# Mutating a nanobody against an ABM domain-containing protein

A lone tryptophan, set on a strand among helices and loops, was the most distinctive residue of the site studied here. The target was an ABM domain-containing protein from Actinomycetes, and the binder was a nanobody.

Target sequence: MTEVLEITTFTLAKGLQAEDFVEANTDINEYLQRQPGFRWRRIVQRDDGTIVDIVAYDDLAHARAGAAGITGEMADSPVHAAIDHGTVDWQLTTVVQHVP

Starting nanobody sequence: QVQLQESGGGLVQPGGSLRLSCAASGFTFSTHLMYWVRQAPEKGLEWVSVIGSSSRFTYYADSVKGRFTVSRDNAKNTLYLQMNSLKPEDAAQYYCAKLIFLGPDSSANVRGQGTQVTVSS

Here is the predicted structure of the unmutated complex.
């Protein structure tokens, strides 16, 4: 059983700041907390304004299910209006080392 | 089985209009986020528009803002793209897509066979 990080990188929709994206995410945080295998989420911002949204799950199957619900169950979330969809890079990654 | 079928493409002059349709089946269309994407010859897939399940949230690529309007009719399981003020650079194969994951290039996403839009001078 190997921890999986879902890493989504994107630019905010024009005219928005990181705080706008965080506010748009309230329903997503609640959704994630209901997902099997959800561990934690960190949303960070690069110096150029790019957002990196990292969600940790306890395995790949749970990560895939959690991610699929973002476009399904949560399809009407305001979060989708905060993202420049042409800039999205989405990856599932397997943790090969964890140092607490 | 998820199926998507695009229609409404054709040949138009610059400044003209077309309305694309996408008939969806095999999933609960009314609760799913939908995309329009396009691909010009020898180019990668370019996202065009996204629409939420209730039509409250629409978003457009900068290249089409103000000219294209996405809409959906959940009772008919149909997605639409109204394209106005068409330009030669809009010529492409247009696809509707059901995204399983964010990002229009994900191999897990489902799209139809597309409909061709040609803009002639």

All structures and effects on binding were computed, and none was tested by experiment. Residues are numbered sequentially along each chain, without an antibody numbering scheme.

In the starting model, the nanobody's first binding loop, CDR1, lay against target Thr71, Gly72, Ala75, His80 and His85. CDR2 reached target Asp76, Asp84 and His85, while CDR3 met the target helix bearing Thr71 and the tryptophan, Trp90.

## Design 1: Y35G/G52A/S53A/F101D

The prediction was that Y35G/G52A/S53A/F101D strengthened binding over the starting design. In CDR1, Gly35 gave up the tyrosine's hydrogen bond and packing with target His85. In CDR3, Asp101 kept the phenylalanine's contact with target Trp90 but lost target Arg64 and Ala67.

CDR2 engaged more closely: Ala52 rested against target Asp76, the Ala53 backbone hydrogen-bonded to it, and Tyr59 gained hydrogen bonds to target Asp84 and Gly86. These gains may have outweighed the losses, though no mutation could be credited alone. All four were carried forward.

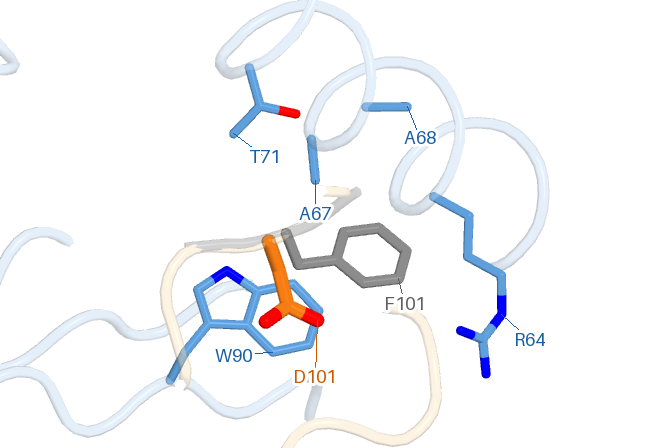
F101D near target Arg64, Ala67 and Trp90, with the old side chain gray, the new one orange and target residues blue. In every panel, a dashed line is a polar contact in that particular model; the text follows the consensus of the predictions, so the two can differ.

## Design 2: L33Q/R56K/F57Y/D101L

L33Q/R56K/F57Y/D101L was flagged in modeling as probably far looser than the best design so far. No reliable binding arrangement emerged, so the new contacts were unknown. Binder Leu33 had packed against target Thr71 and His80, and binder Phe57 against target Asp76, Ser77, His80 and Ala81. Adding polar groups to both nonpolar side chains may have disturbed that packing.

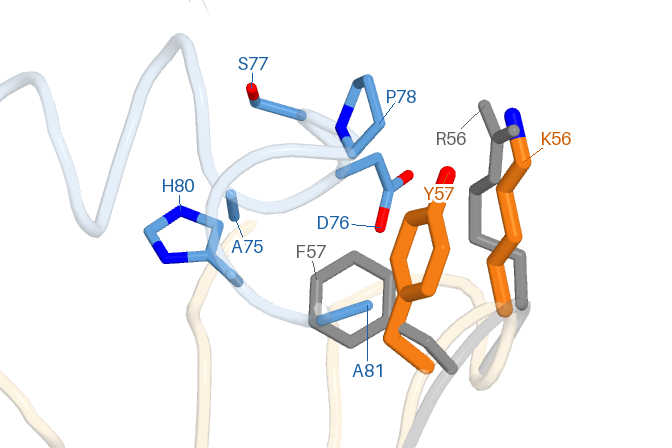
F57Y and R56K near target Asp76, Ser77, His80 and Ala81.

## Design 3: L33Y/A52H/F57Y/D101L

L33Y/A52H/F57Y/D101L was likely a large setback for predicted binding. The nanobody could not be placed with confidence. Rings replaced binder Leu33, which had touched target Thr71 and His80, and the small binder Ala52, which had touched target Asp76. Crowding was a plausible cause, although the other two mutations could also have contributed.

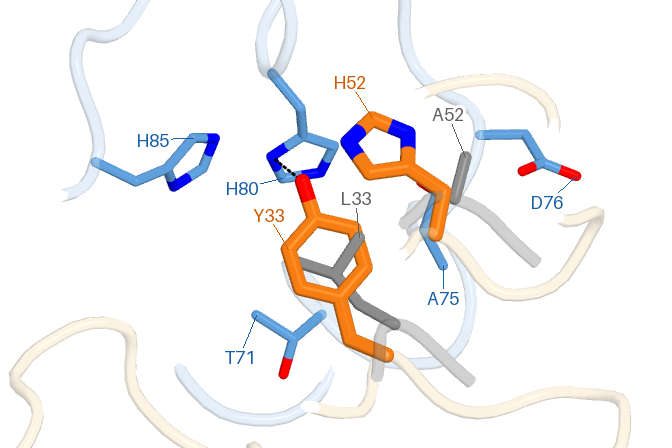
L33Y and A52H near target Thr71, Asp76 and His80.

## Design 4: H32L/L33T/A52G/D101P

H32L/L33T/A52G/D101P was expected to weaken binding greatly. The mutations altered the binder's contacts with target Gly72, Thr71, His80, Asp76 and Trp90 all at once, and the resulting geometry was uncertain. Threonine and glycine offered less packing surface than the residues they replaced, while proline may have restricted the CDR3 backbone.

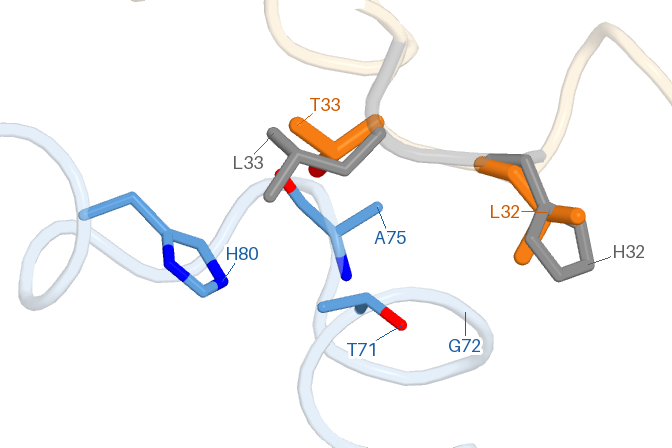
L33T and H32L, overlaid on the earlier design's pose, near target Thr71, Gly72 and His80.

## Design 5: H32L/L33M/M34S/A52G

Modeling marked H32L/L33M/M34S/A52G as probably looser than the best design so far. It gave no dependable picture of the interface. Binder Met34 had made no consistent target contact, but this position usually points into a nanobody's core, so serine may have weakened the support beneath CDR1. Gly52 also lacked the alanine methyl group beside target Asp76.

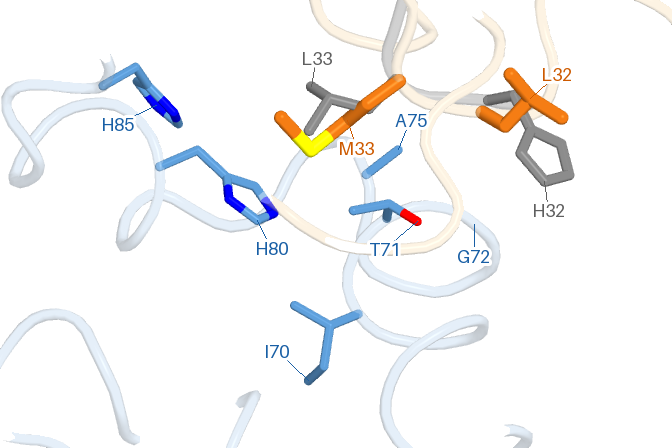
L33M and H32L near target Thr71, Gly72 and His80.

## Design 6: H32L/M34D/D101P/P104S

H32L/M34D/D101P/P104S was computed to be a major setback. Whether the binder still reached target Gly72 and Trp90 through positions 32 and 101 was unresolved. A charge at the normally buried position 34 could have been costly, and adding one proline while removing another could have reshaped CDR3.

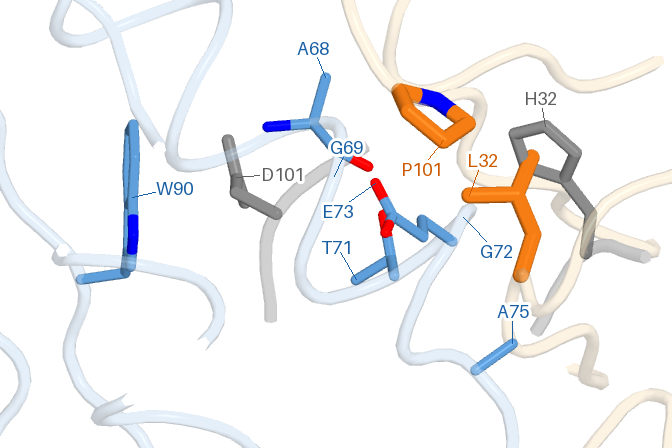
H32L and D101P, overlaid on the earlier design's pose, near target Thr71, Gly72 and Trp90.

## Design 7: H32S

The prediction was that H32S strengthened binding greatly. In CDR1, His32 had leaned on target Gly72, whereas Ser32 only grazed target Ala75. The gains appeared in CDR2, where Ala53 formed a backbone-to-backbone hydrogen bond with target Ala75 and packed against target Ala75 and Asp76.

Binder Leu33 lost its backbone hydrogen bond to target Thr71, and binder Phe57 left target Asp76 and Ala81. The smaller serine may have let the loops settle into a better overall fit despite those losses. H32S was carried forward.

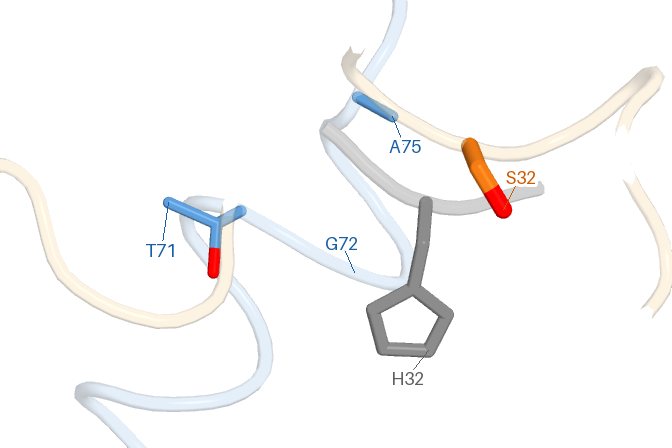
H32S near target Thr71, Gly72 and Ala75.

## Design 8: T31V/S55T/R56K/Y59H

T31V/S55T/R56K/Y59H was modeled as probably much looser than the best design so far, now Design 7. Its binding orientation was unclear. Before the mutations, binder Arg56 had formed a salt bridge with target Asp76, and binder Tyr59 had lain along target Ile83, Asp84 and His85, hydrogen-bonding to the aspartate. Lysine preserved the charge but not arginine's shape, and histidine may have lacked tyrosine's reach.

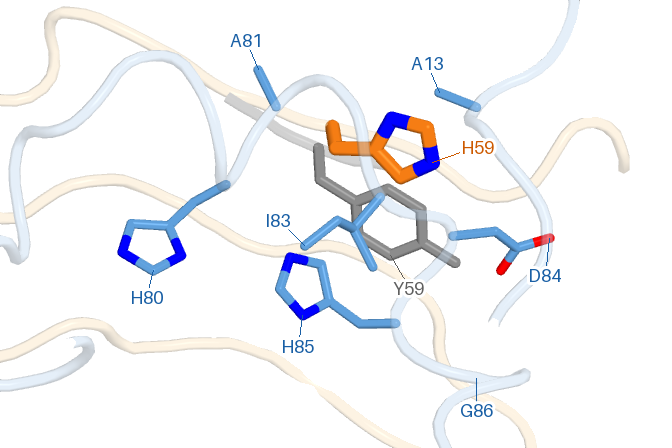
Y59H near target Ile83, Asp84 and His85.

## Design 9: L33T/S54N

L33T/S54N was likely a severe setback for computed affinity. No trustworthy pose showed the new contacts. Binder Ser54 had hydrogen-bonded to target Asp76 through both backbone and side chain, a geometry that the longer asparagine might not reproduce. Threonine at binder position 33 also offered less nonpolar surface to target Thr71, Ala75 and His80.

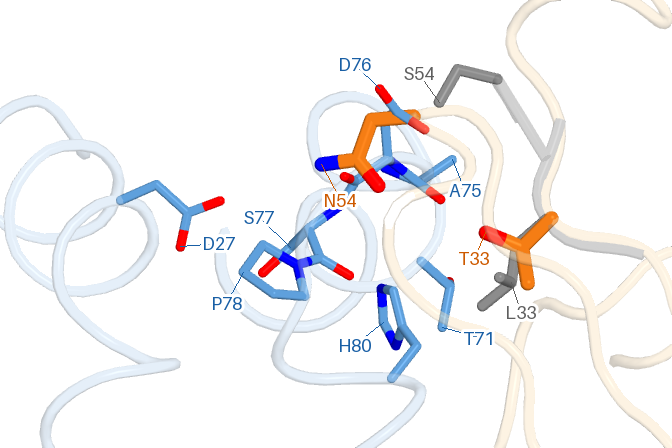
S54N and L33T, overlaid on the earlier design's pose, near target Thr71, Asp76 and His80.

## Design 10: V50L

V50L was expected to weaken binding sharply. Val50, at the start of CDR2, had packed against target His85, and with leucine the model found no convincing placement. Both residues are hydrophobic, so this single mutation pointed to shape: leucine's extra carbon and different branching may not have fitted the available space.

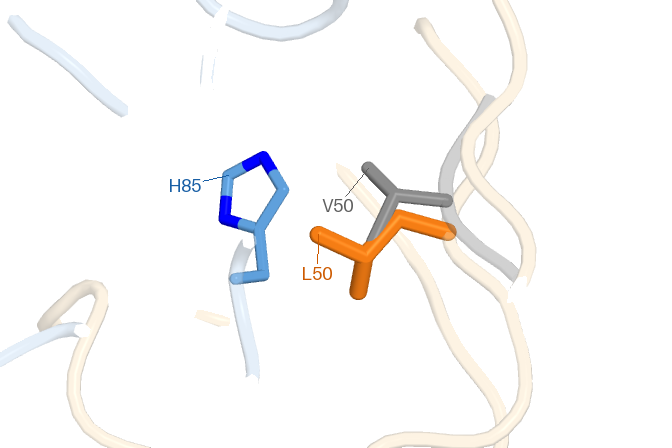
V50L beside target His85.

## Design 11: Y59S

Modeling flagged Y59S as probably looser than the best design so far. Binder Tyr59 had covered target Ile83, Asp84 and His85 and hydrogen-bonded to the aspartate. Serine touched target Ala81 instead, while framework Trp47 gained contact with target Gly86. Keeping a hydroxyl was apparently insufficient without the ring that positioned it and packed along the target.

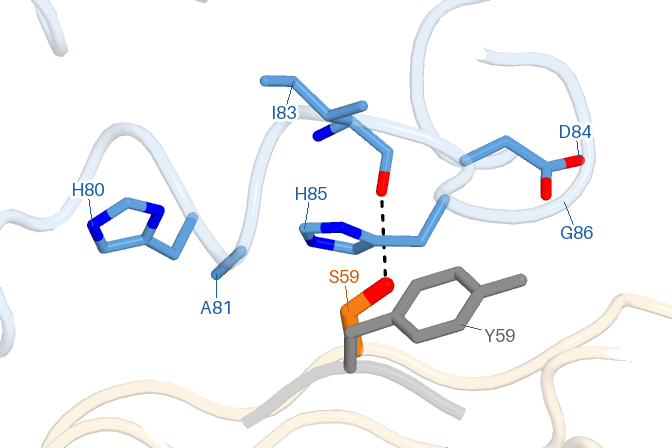
Y59S near target Ala81, Ile83, Asp84 and His85.

## Design 12: S32L/L33T/A53S/T58I

S32L/L33T/A53S/T58I was predicted to be a large step backward. The complex was too uncertain to interpret. Leucine restored bulk at binder position 32, threonine shortened its neighbor, and serine added a hydroxyl where binder Ala53 had fitted against target Ala75 and Asp76. Any of these could have mattered, as could replacing binder Thr58, which had only brushed target Ala81.

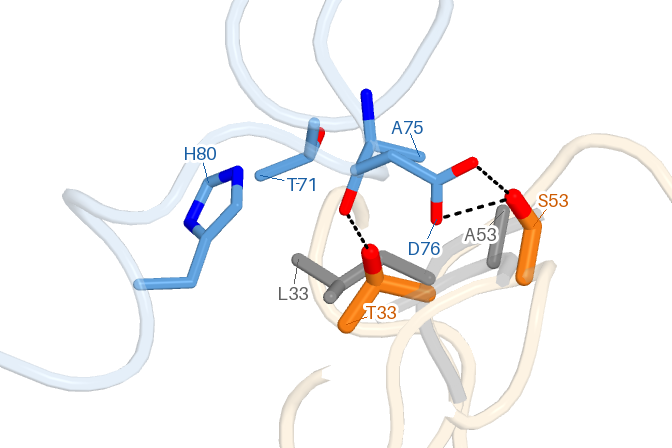
L33T and A53S near target Thr71, Ala75 and Asp76.

## Design 13: R56Y/L102R

The computed estimate was that R56Y/L102R weakened binding substantially. No well-defined interface emerged. Tyrosine could not replace the salt bridge from binder Arg56 to target Asp76. In CDR3, Leu102 had rested on target Thr71 and Val88, a largely nonpolar surface that probably suited a charged arginine poorly.

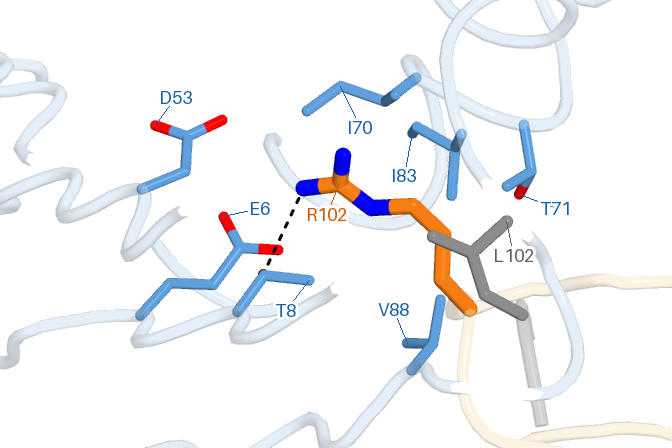
L102R near target Thr71, Ile83 and Val88.

## Design 14: A53N/S54M/Y59W/I100V

A53N/S54M/Y59W/I100V came out of modeling as probably far looser than the best design so far. Its contacts could not be assigned reliably. Methionine removed the binder Ser54 hydroxyl that had bonded to target Asp76, and tryptophan removed the binder Tyr59 hydroxyl that had bonded to target Asp84. Binder Ile100 had bonded to target Thr71 through its backbone, which valine could in principle still do.

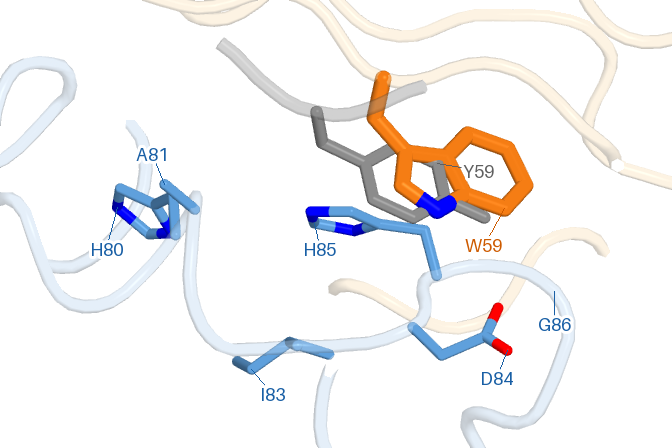
Y59W near target Ile83, Asp84 and His85.

## Design 15: S55G/D101M

S55G/D101M was likely a large improvement in predicted binding. In Design 7, binder Asp101 had only skimmed target Trp90, whereas Met101 packed against it. A flexible, nonpolar methionine plausibly suited the indole ring better than a short, charged aspartate did. Binder Leu102 also gained contact with target Ile83, and framework Asp62 with target Lys14.

Binder Gly55, like the serine before it, made little contact with target Asp76, but it may have eased the CDR2 turn. The two effects could not be separated, and both mutations were carried forward.

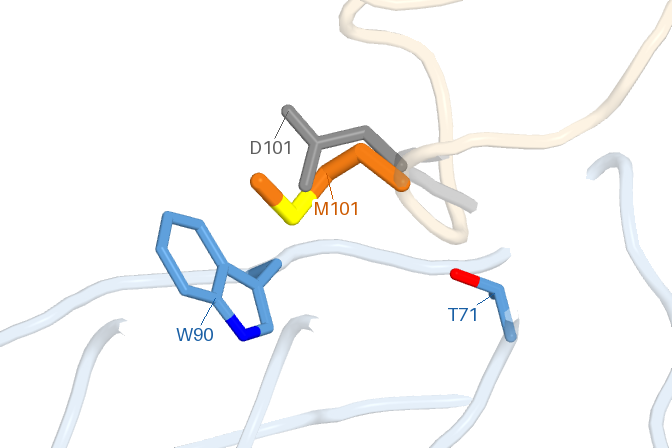
D101M near target Thr71 and Trp90.

## Design 16: T31I/M34E/A52G/G103E

T31I/M34E/A52G/G103E was expected to weaken binding greatly relative to Design 15. The nanobody's placement was doubtful. Binder Gly103 had lain just within reach of target His85 and Val88, where glutamate added bulk and charge. A second glutamate at binder position 34 may have disturbed the core, while Gly52 offered less surface to target Asp76.

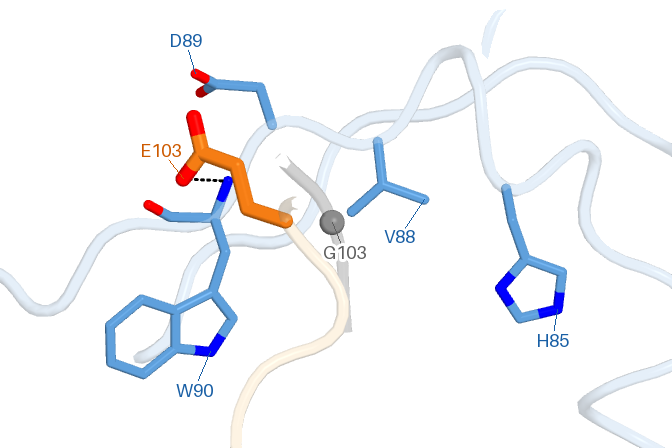
G103E near target His85, Val88, Asp89 and Trp90.

## Design 17: L33T/A52G/G103D/P104S

L33T/A52G/G103D/P104S was flagged by the prediction as probably much looser than the best design so far. Binder Thr33 gained a hydrogen bond to the target Ala75 backbone but lost leucine's contact with target Thr71, and binder Gly52 scarcely reached target Asp76. Binder Phe57 and Leu102 lost target Ser77 and Ile83, respectively.

In CDR3, Asp103 now packed against target Trp90, and Ser104 hydrogen-bonded to the target Val88 backbone. The lost packing may have outweighed these gains, but the contacts alone did not explain so large a decline.

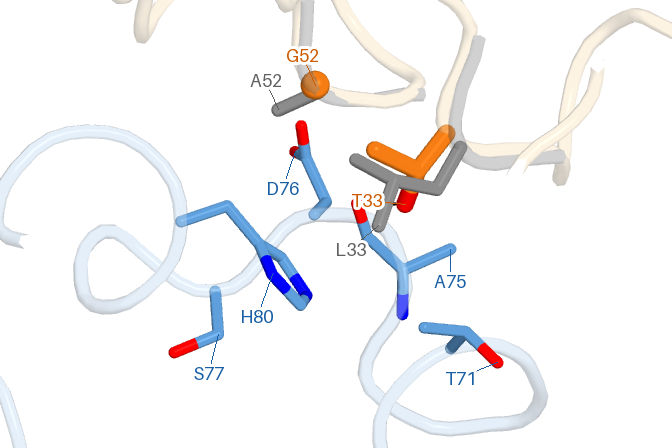
L33T and A52G near target Thr71, Ala75, Asp76 and His80.

## Design 18: A52G/G103D

A52G/G103D was likely a major setback for modeled binding. No credible arrangement of the complex emerged. Removing the binder Ala52 methyl group may have loosened CDR2 against target Asp76, while replacing binder Gly103 may have strained CDR3 near target His85 and Val88. Neither mutation was tested alone.

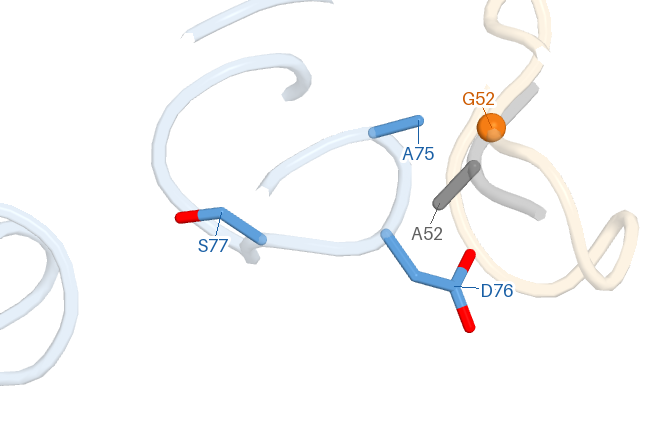
A52G near target Ala75, Asp76 and Ser77.

## The final design: H32S/Y35G/G52A/S53A/S55G/F101M

Design 15 was the best overall, combining mutations from Designs 1, 7 and 15. Its interface was modeled with confidence, and it was predicted to bind far better than the starting nanobody.

Final sequence: QVQLQESGGGLVQPGGSLRLSCAASGFTFSTSLMGWVRQAPEKGLEWVSVIAASGRFTYYADSVKGRFTVSRDNAKNTLYLQMNSLKPEDAAQYYCAKLIMLGPDSSANVRGQGTQVTVSS

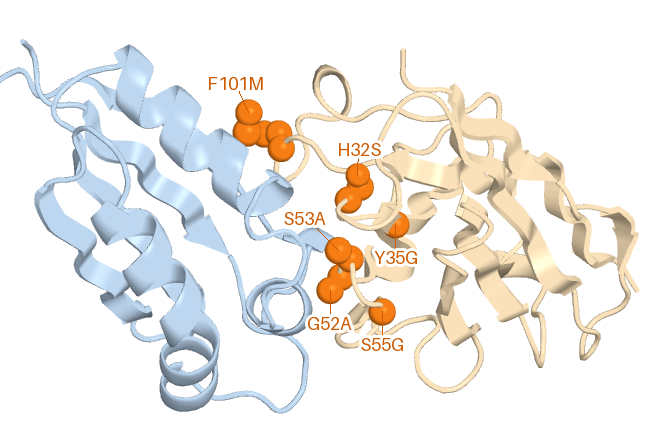
The whole final complex, with the target pale blue, the binder pale orange and side chains that differ from the start as orange spheres.

## What this target wants from a binder

The predictions favored a compact CDR2 around target Ala75 and Asp76, with binder Ala52 and Ala53 supplying close packing, and the Ala53 backbone and Ser54 supplying hydrogen bonds. Single mutations gave the clearest evidence on the binder: small serine was preferred to histidine at 32, valine to leucine at 50 beside target His85, and aromatic tyrosine to serine at 59 along target Ile83 to His85.

Nonpolar side chains carried much of the remaining interface. Binder Leu33 met target Thr71, Ala75 and His80; binder Trp47 met target His85; binder Phe57 met target Ser77 and Pro78; and binder Leu102 met target Thr71 and Ile83. Against target Trp90, the favored design placed methionine at binder position 101, a choice supported only together with Gly55.

The predictions disfavored designs that replaced binder Leu33, Ala52 or Ser54, put leucine at 32, or introduced charge at 34, 102 or 103. Those mutations always came with others, so each is a reason for caution and none is an isolated cause. Overall, the models favored small CDR2 residues beside target Asp76, flanked by closely fitted nonpolar and aromatic side chains.